Target, an M67 family metallopeptidase from an Acidobacteriota bacterium: MEIRRAAVELMRAHARRALPHECCGLLIGDGAVIDRAVPARNLRASPDRYLIDPADHCAALRVARAAGLEVVGAYHSHPTGTLLPSEVDCREATYPEFIYAIVAPGRGRRPEVAAYRLARDAFQEIRLRVVS

Starting binder, a 70-residue miniprotein: MDEKLKKQFEAFKRILSKKSKHNEEAKELIKALESLSKIYDENRDGDDDTVDDIEKVFRHLFNRFIKALQ

In silico complex, binder last:
Amino acid sequence: MEIRRAAVELMRAHARRALPHECCGLLIGDGAVIDRAVPARNLRASPDRYLIDPADHCAALRVARAAGLEVVGAYHSHPTGTLLPSEVDCREATYPEFIYAIVAPGRGRRPEVAAYRLARDAFQEIRLRVVS
Amino acid sequence: MDEKLKKQFEAFKRILSKKSKHNEEAKELIKALESLSKIYDENRDGDDDTVDDIEKVFRHLFNRFIKALQ
């Protein structure tokens, strides 16, 4: 799975702005590339949970359709800096086809983002390659 | 778009309301559902793509709630 550098940078900047809370948003792309990230409002003012505002989810679907792409997943941040999914992340993930990306708010850390797909109620890590 | 989706909103809201007395997650989901219901009311005479988007997001919220009960 490929992801554009601009999408990673947008997610990390969003994560920094949202501190001390989690940020979240939608991933837009196709079956091969995550083309862009669209920020969303987090209805949970929380450092360890998120709930995407439905209005922003609908707006992301419109953006994807206008670009001839799809909403392929969601992202959220961990203010602690961990890229591992929590038990809550696993419990609340419901879309087997979605990519779930976790981003950390810092700069210069590697890896910058980790991505997962739901398999039998557990996250399996997807290999991401950052592209221009 | 028929009134079937609106009936589903009201049924889900009733379920959440019963659980929200002692459950902050249910209160948060009610707020999300109200946000979606407002968009639906504002766009019920809108294009089919907008209504389809609203239905997709509703199903997402419902599935998150059902999984949280497990």
């Amino acid at each position: 799975m490929e992801i554009r550098r601009a999408a990673v940078e947008l997610m990390r900047a969003h994560a920094r702005r949202a501190l001390p809370h989690e940020c979240c948003g939608l991933l837009i792309g196709d079956g091969a590339v995550i083309d862009r990230a669209v920020p969303a409002r987090n209805l949970r003012a929380s450092p360890d949970r998120y709930l995407i505002d439905p209005a922003d989810h609908c707006a992301a679907l419109r953006v994807a359709r206008a670009a001839g792409l799809e909403v392929v997943g969601a992202y959220h941040s961990h203010p602690t800096g961990t890229l591992l999914p929590s038990e809550v992340d696993c419990r609340e993930a419901t879309y087997p086809e979605f990519i779930y990306a976790i981003v950390a708010p810092g700069r210069g850390r590697r890896p910058e983002v980790a991505a997962y797909r739901l398999a039998r109620d557990a996250f399996q890590e997807i290999r991401l390659r950052v592209v221009s | 778009m028929d009134e079937k989706l609106k009936k589903q909103f009201e049924a889900f809201k009733r379920i959440l309301s019963k659980k929200s007395k002692h459950n902050e997650e249910a209160k948060e989901l009610i707020k999300a559902l109200e946000s979606l219901s407002k968009i639906y009311d504002e766009n019920r005479d809108g294009d089919d793509d907008t209504v389809d988007d609203i239905e997709k997001v509703f199903r997402h919220l419902f599935n998150r709630f059902i999984k949280a009960l497990q």

All structures and binding outcomes here are computed predictions, with no experimental measurements behind them.

## Round 1: E25R and D53N

Binder E25 sat near the like-charged target E92, while binder D53 rested against target L61 and formed a salt bridge with target R65. If E25R and D53N were made, the prediction ran, the binder would bind worse, so the start remained the running best.

R25 paired with target E92 but approached the positive R44 and R91. N53 kept only a hydrogen bond in place of the bridge, and binder K56 now lay near target R65. Removing a negative charge beside that arginine was a plausible cost.

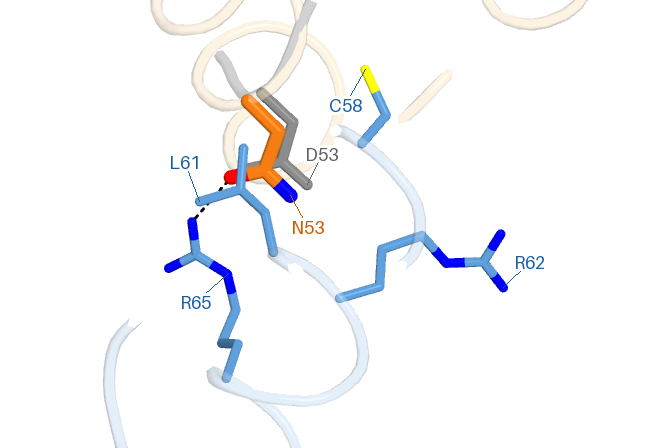
D53N near target L61 and R65, with the old side chain gray, the new one orange and target residues blue. Only one of the repeated predictions is pictured each time, with dashes for its possible hydrogen bonds; the text counts only contacts that most of the models share.

## Round 2: E25I and V57T

E25I replaced the same glutamate, and V57T replaced a valine nestled against target P54, H57 and C58. As the prediction saw it, the pair was a large loss for binding, and it was dropped.

I25 hardly reached target E92, and binder K67 slipped off target T94. T57 kept the valine's neighbors. Threonine matches valine in shape but carries a hydroxyl, which may have been costly to bury in this largely nonpolar spot.

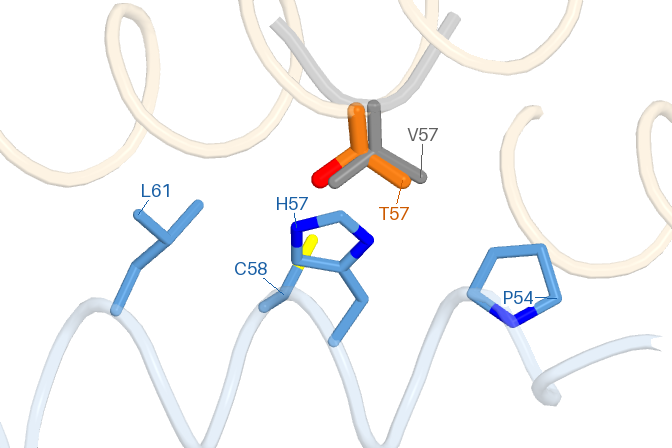
V57T beside target P54, H57 and C58.

## Round 3: E28D and H60M

Binder E28 lay against target R44, and binder H60 against target Y95. With E28D and H60M in place, predicted binding rose, and this design became the running best.

The shorter D28 added a salt bridge to target R44. M60 reached target H57 and F98 as well as Y95, probably because a flexible, nonpolar chain fits well among aromatic rings. Either substitution, or both, could have supplied the gain.

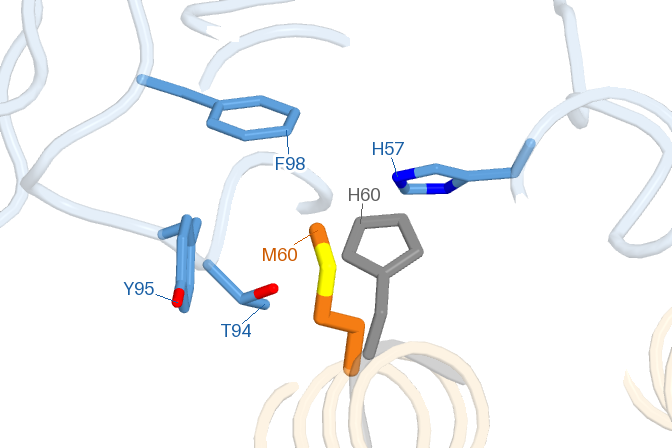
H60M among target H57, Y95 and F98.

## Round 4: I39V and R64M

Binder I39 touched target A55. Binder R64 lay against target L51, bridged to E92 and hydrogen-bonded to the Y50 backbone, but sat near the positive R44. Once I39V and R64M were introduced, the design became a tighter binder in the prediction, and both were carried forward.

V39 touched target C58 as well as A55, and binder K56 gained a backbone hydrogen bond with target Y95. M64 still leaned on target L51 and E92, without the arginine's polar bonds. Those bonds may have been worth less than the cost of holding a positive charge near R44.

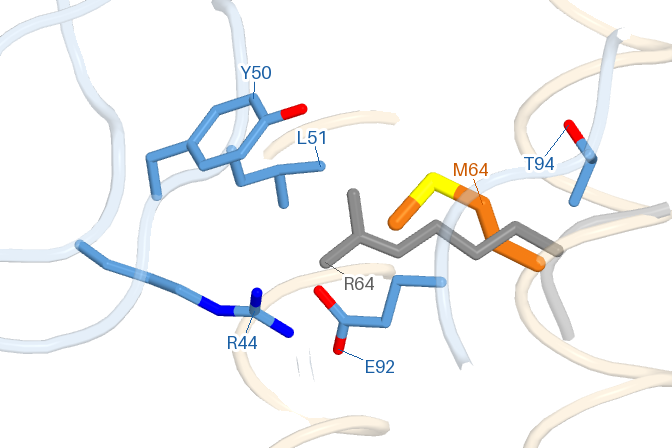
R64M near target R44, L51 and E92.

## Round 5: K31R and L61Y

Binder K31 only grazed target L43, and binder L61 only grazed target L51 and P54. If K31R and L61Y were made, the binder was expected to bind worse, and neither was kept.

R31 hydrogen-bonded to the target L43 backbone, while Y61 pressed on L51 and P54 and bonded to the I52 backbone. However, binder V39 left target C58, and binder K56 lost its hold on target L61 and Y95. The larger side chains may have made their contacts by nudging the rest of the binder out of place.

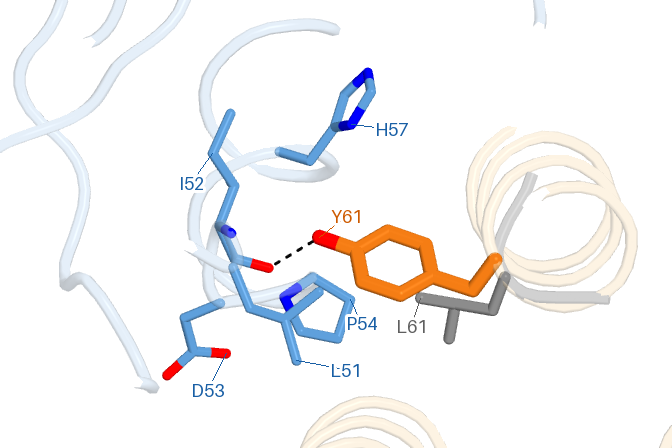
L61Y beside target L51, I52 and P54.

## Round 6: L36I and D53W

Binder L36 rested on target P54, and binder D53 touched target L61 and bridged to R65. In the model's view, L36I with D53W was a large loss for binding, so the running best stood.

I36 stayed on target P54. W53 spread across target H57, C58 and L61 but gave up the salt bridge, and binder K56 again lost its contacts with target L61 and Y95. As in round 1, the missing charge was a likely cause, perhaps compounded here by bulk.

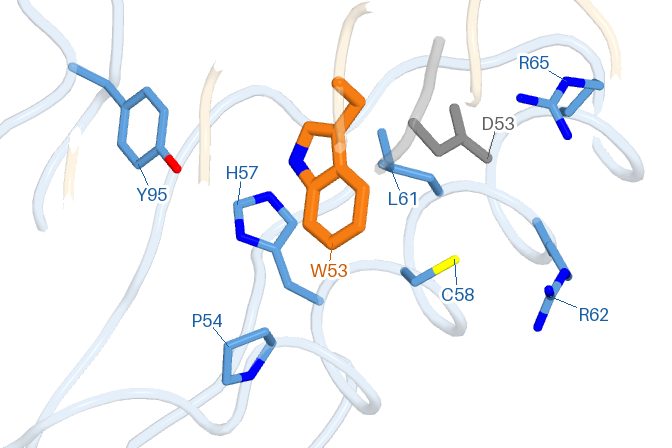
D53W near target H57, C58, L61 and R65.

## Round 7: S35E, D53H and K67V

Binder S35 hydrogen-bonded to target D53 and the A55 backbone, and the binder's own D53 bridged to target R65. Binder K67 lay along target R91 and T94, bonding to the backbone of C90, R91 and A93. With S35E, D53H and K67V in place, predicted binding fell steeply, and all were discarded.

The variant could not be placed reliably on the target, so its contacts were unknown. It had probably lost several polar anchors at once, and E35 would have brought a negative charge toward the target's D53.

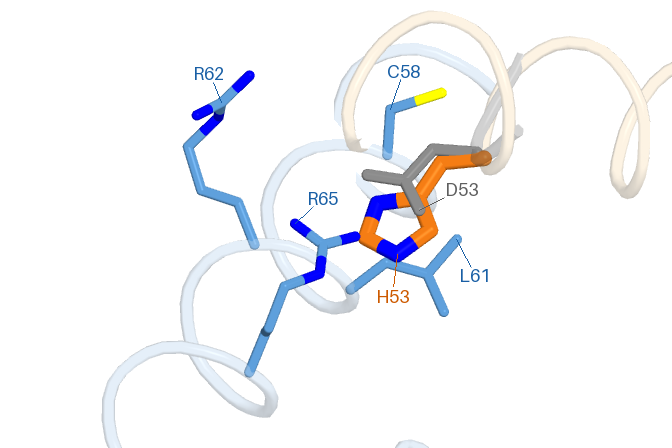
D53H near target L61 and R65, with the variant laid onto the earlier design's pose.

## Round 8: E25R, K31I and N63A

Binder E25 still sat near target E92, K31 skimmed target L43, and N63 rested on target T94. Once E25R, K31I and N63A were introduced, the design became a tighter binder by prediction and took over as the running best.

R25 lay against target E92 and formed a salt bridge, though it was close to R44. I31 gave target L43 a nonpolar partner, while A63 made little contact. Binder M60 gained a backbone hydrogen bond with target Y95, and binder M64 shifted from E92 to Y95. No one substitution could be credited, but this second appearance of E25R pointed toward D53N as the burden in round 1.

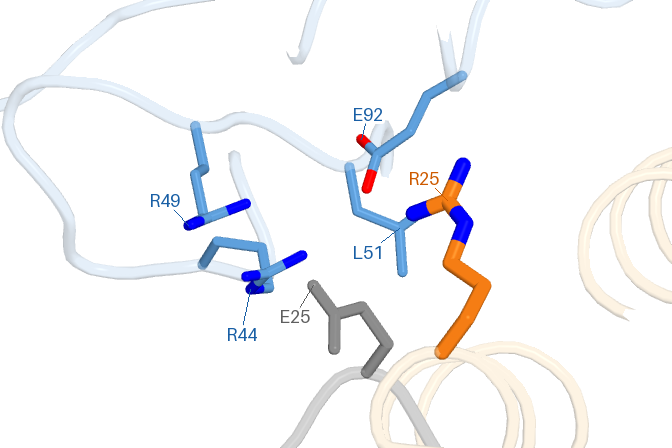
E25R near target R44 and E92.

## Round 9: K4E, D28S and M60D

Binder K4 had no lasting target contact, D28 bridged to target R44, and M60 sat among target H57, Y95 and F98. If K4E, D28S and M60D were made, the model expected far worse binding, so none was kept.

E4 stayed clear of the target, and S28 reduced the salt bridge to a hydrogen bond. D60 bonded to target Y95 but no longer reached H57 or F98. Both positions changed in round 3 thus lost what they had gained, and a short, charged side chain probably suited the aromatic patch poorly.

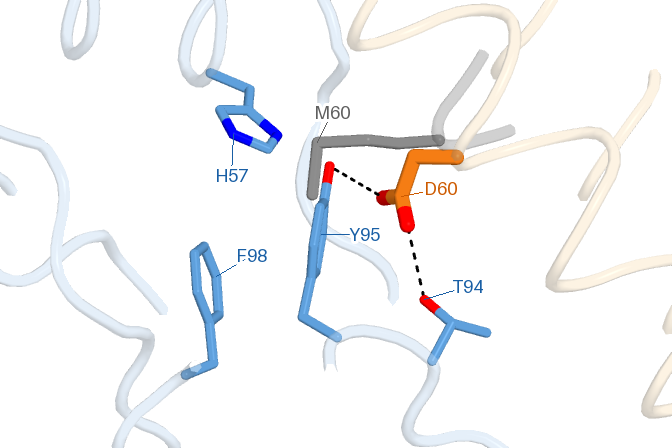
M60D near target H57, Y95 and F98.

## Round 10: A32L and F58K

Binder A32 sat against target P54, while binder F58 made no regular contact with the target. The calculation saw A32L with F58K as a loss for binding, and the running best was unchanged.

L32 reached target L51 as well as P54, but binder L61 came away from P54, suggesting crowding. K58 stayed off the interface, although a charge in place of phenylalanine could have unsettled the binder's own helical bundle.

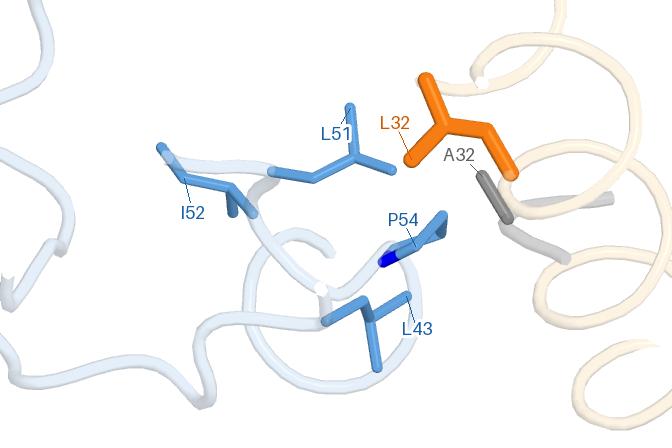
A32L beside target L51 and P54.

## Round 11: A32G and M64R

A32G removed the methyl group touching target P54, and M64R restored the starting arginine where methionine lay on target Y95. With both in place, computed binding fell sharply, and they were set aside.

G32 scarcely touched the target. R64 regained its bonds to target E92 and the Y50 backbone, but binder R25 no longer lay snugly against E92, and binder M60 lost its backbone bond with Y95. The arginines may have competed for E92, and glycine also tends to weaken a helix.

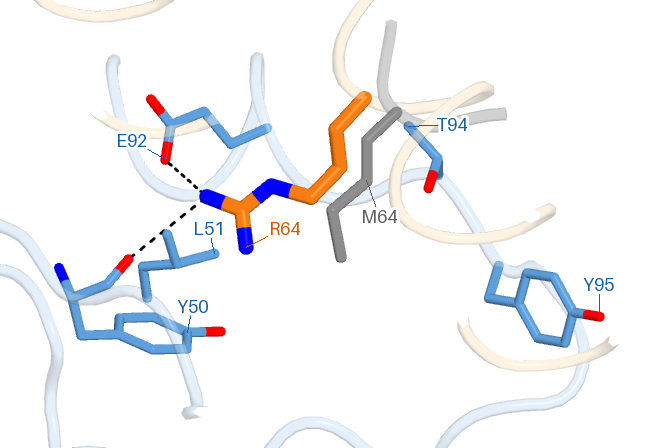
M64R near target Y50, E92 and Y95.

## Round 12: F9L and D49P

Binder F9 had no persistent target contact, whereas binder D49 formed a salt bridge with target R65. Once F9L and D49P were introduced, the design became a weaker binder in the model and was not kept.

L9 remained off the interface. P49 touched target C58 instead of R65, and binder M64 left target Y95. Binder D48 picked up a bridge to target R62, which apparently did not make up for the losses.

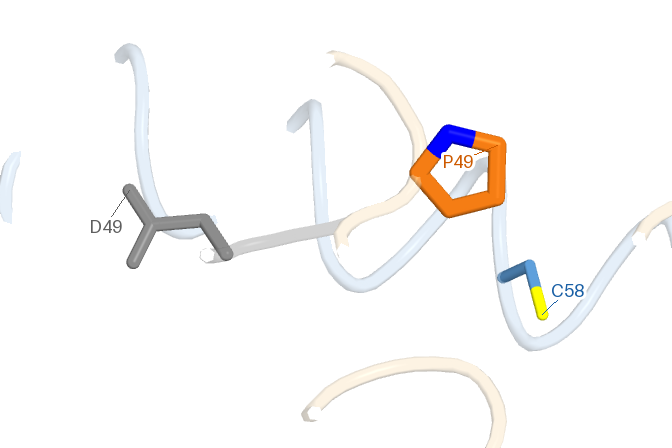
D49P near target C58, with the old binder laid onto the new pose.

## Round 13: A32L and L61N

Binder A32 and L61 both rested on target P54. If A32L and L61N were made, binding was predicted to be far worse, and the running best stayed.

L32 again touched target L51 and P54, while N61 made no stable contact. Binder M60 lost its backbone bond with target Y95, M64 left that ring, and K67 lost its bond to target A93. The drop exceeded that with A32L in round 10, suggesting that a polar residue at binder position 61 was especially disruptive.

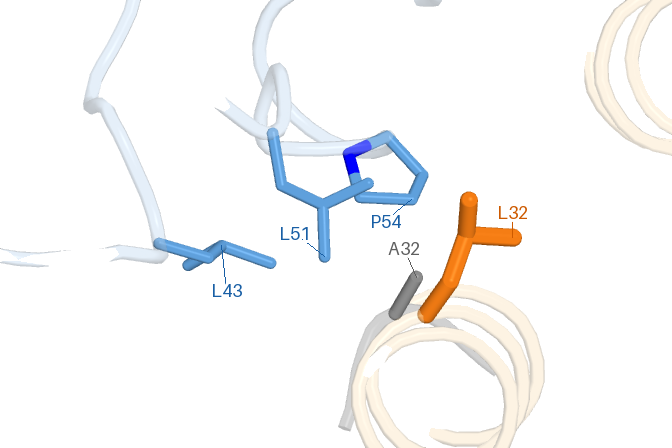
A32L near target L43, L51 and P54.

## Round 14: L36F and V57L

Binder L36 touched target P54, and binder V57 touched target P54, H57 and C58. As modelled, L36F with V57L was a loss for binding, and neither was retained.

Both larger residues kept the same partners, and binder D28 moved near the like-charged target E92. The contacts offered no clear explanation, though the space around P54 may already have been full.

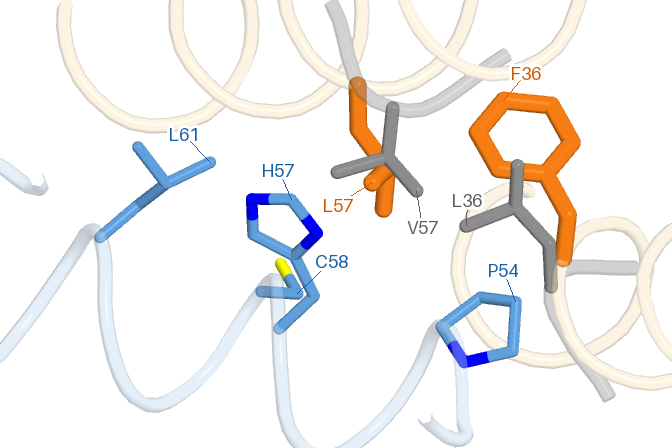
V57L and L36F around target P54, H57 and C58.

## Round 15: D49E and A63D

Binder D49 bridged to target R65, and binder A63 just brushed target T94 and Y95. With D49E and A63D in place, predicted binding stayed about level, so the running best was not replaced.

E49 preserved the salt bridge, and D63 was as peripheral as the alanine. Set beside round 12, this suggested that charge mattered more than length at position 49.

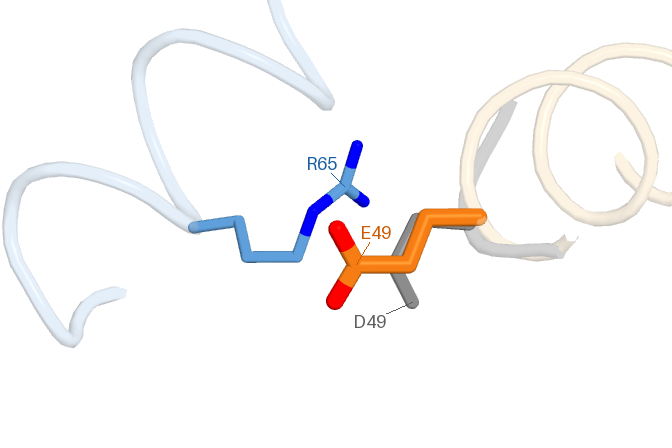
D49E beside target R65.

## Round 16: L61F and A63Q

Binder L61 lay on target P54, while binder A63 sat at the fringe of target T94 and Y95. Once L61F and A63Q were introduced, the design became a weaker binder by calculation, and both were dropped.

F61 added contact with target L51, and Q63 reached Y95. These gains did not explain the decline, but the tyrosine in round 5 had likewise hinted that a ring was too bulky at position 61.

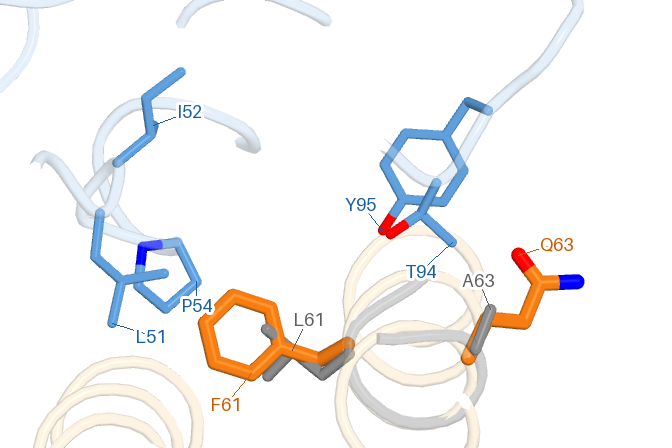
L61F and A63Q near target L51, P54 and Y95.

## Round 17: I31W and M64P

Binder I31 rested on target L43, and binder M64 on target Y95. If I31W and M64P were made, the prediction was for far worse binding, and they were discarded.

W31 stayed on target L43, P64 touched T94 instead of Y95, and binder K67 lost its bond to the target A93 backbone. Proline cannot donate a backbone hydrogen bond, so it probably distorted the third helix that carries K67.

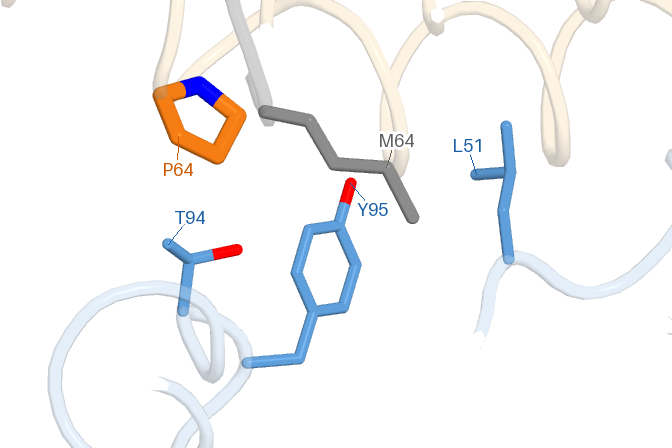
M64P near target T94 and Y95.

## What the predictions favor

The best design overall came from round 8 and carried E25R, E28D, K31I, I39V, H60M, N63A and R64M. It was predicted to bind far better than the start, with a confidently modelled interface.

Final binder: MDEKLKKQFEAFKRILSKKSKHNERAKDLIIALESLSKVYDENRDGDDDTVDDIEKVFRMLFAMFIKALQ

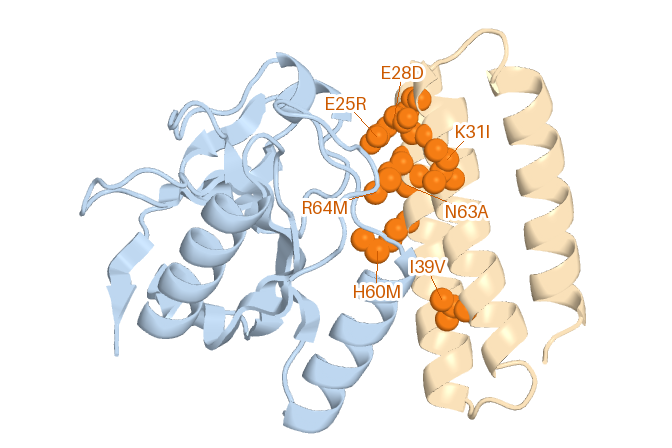
The whole final complex, with the target pale blue, the binder pale orange and side chains that differ from the start as orange spheres.

Because substitutions always came in groups, each preference is an inference. Around target P54, the predictions favor closely fitted nonpolar side chains: binder A32, L36, V57 and L61, flanked by I31 on target L43 and V39 on A55. Beside target Y95 they favor methionines at binder positions 60 and 64, with M60 also reaching H57 and F98.

At the edges they favor complementary charges: acids at binder positions 49 and 53 for target R65, D28 for target R44, and R25 for target E92. Binder S35 and K67, which hydrogen-bond to target D53 and the A93 backbone, seem worth preserving, while position 63 needs little more than alanine.

They argue against removing the acids facing R65, adding bulk or polarity around P54, placing charges at binder positions 60 and 64, and putting glycine or proline into the contacting helices. Extra contacts alone were a poor guide to predicted binding.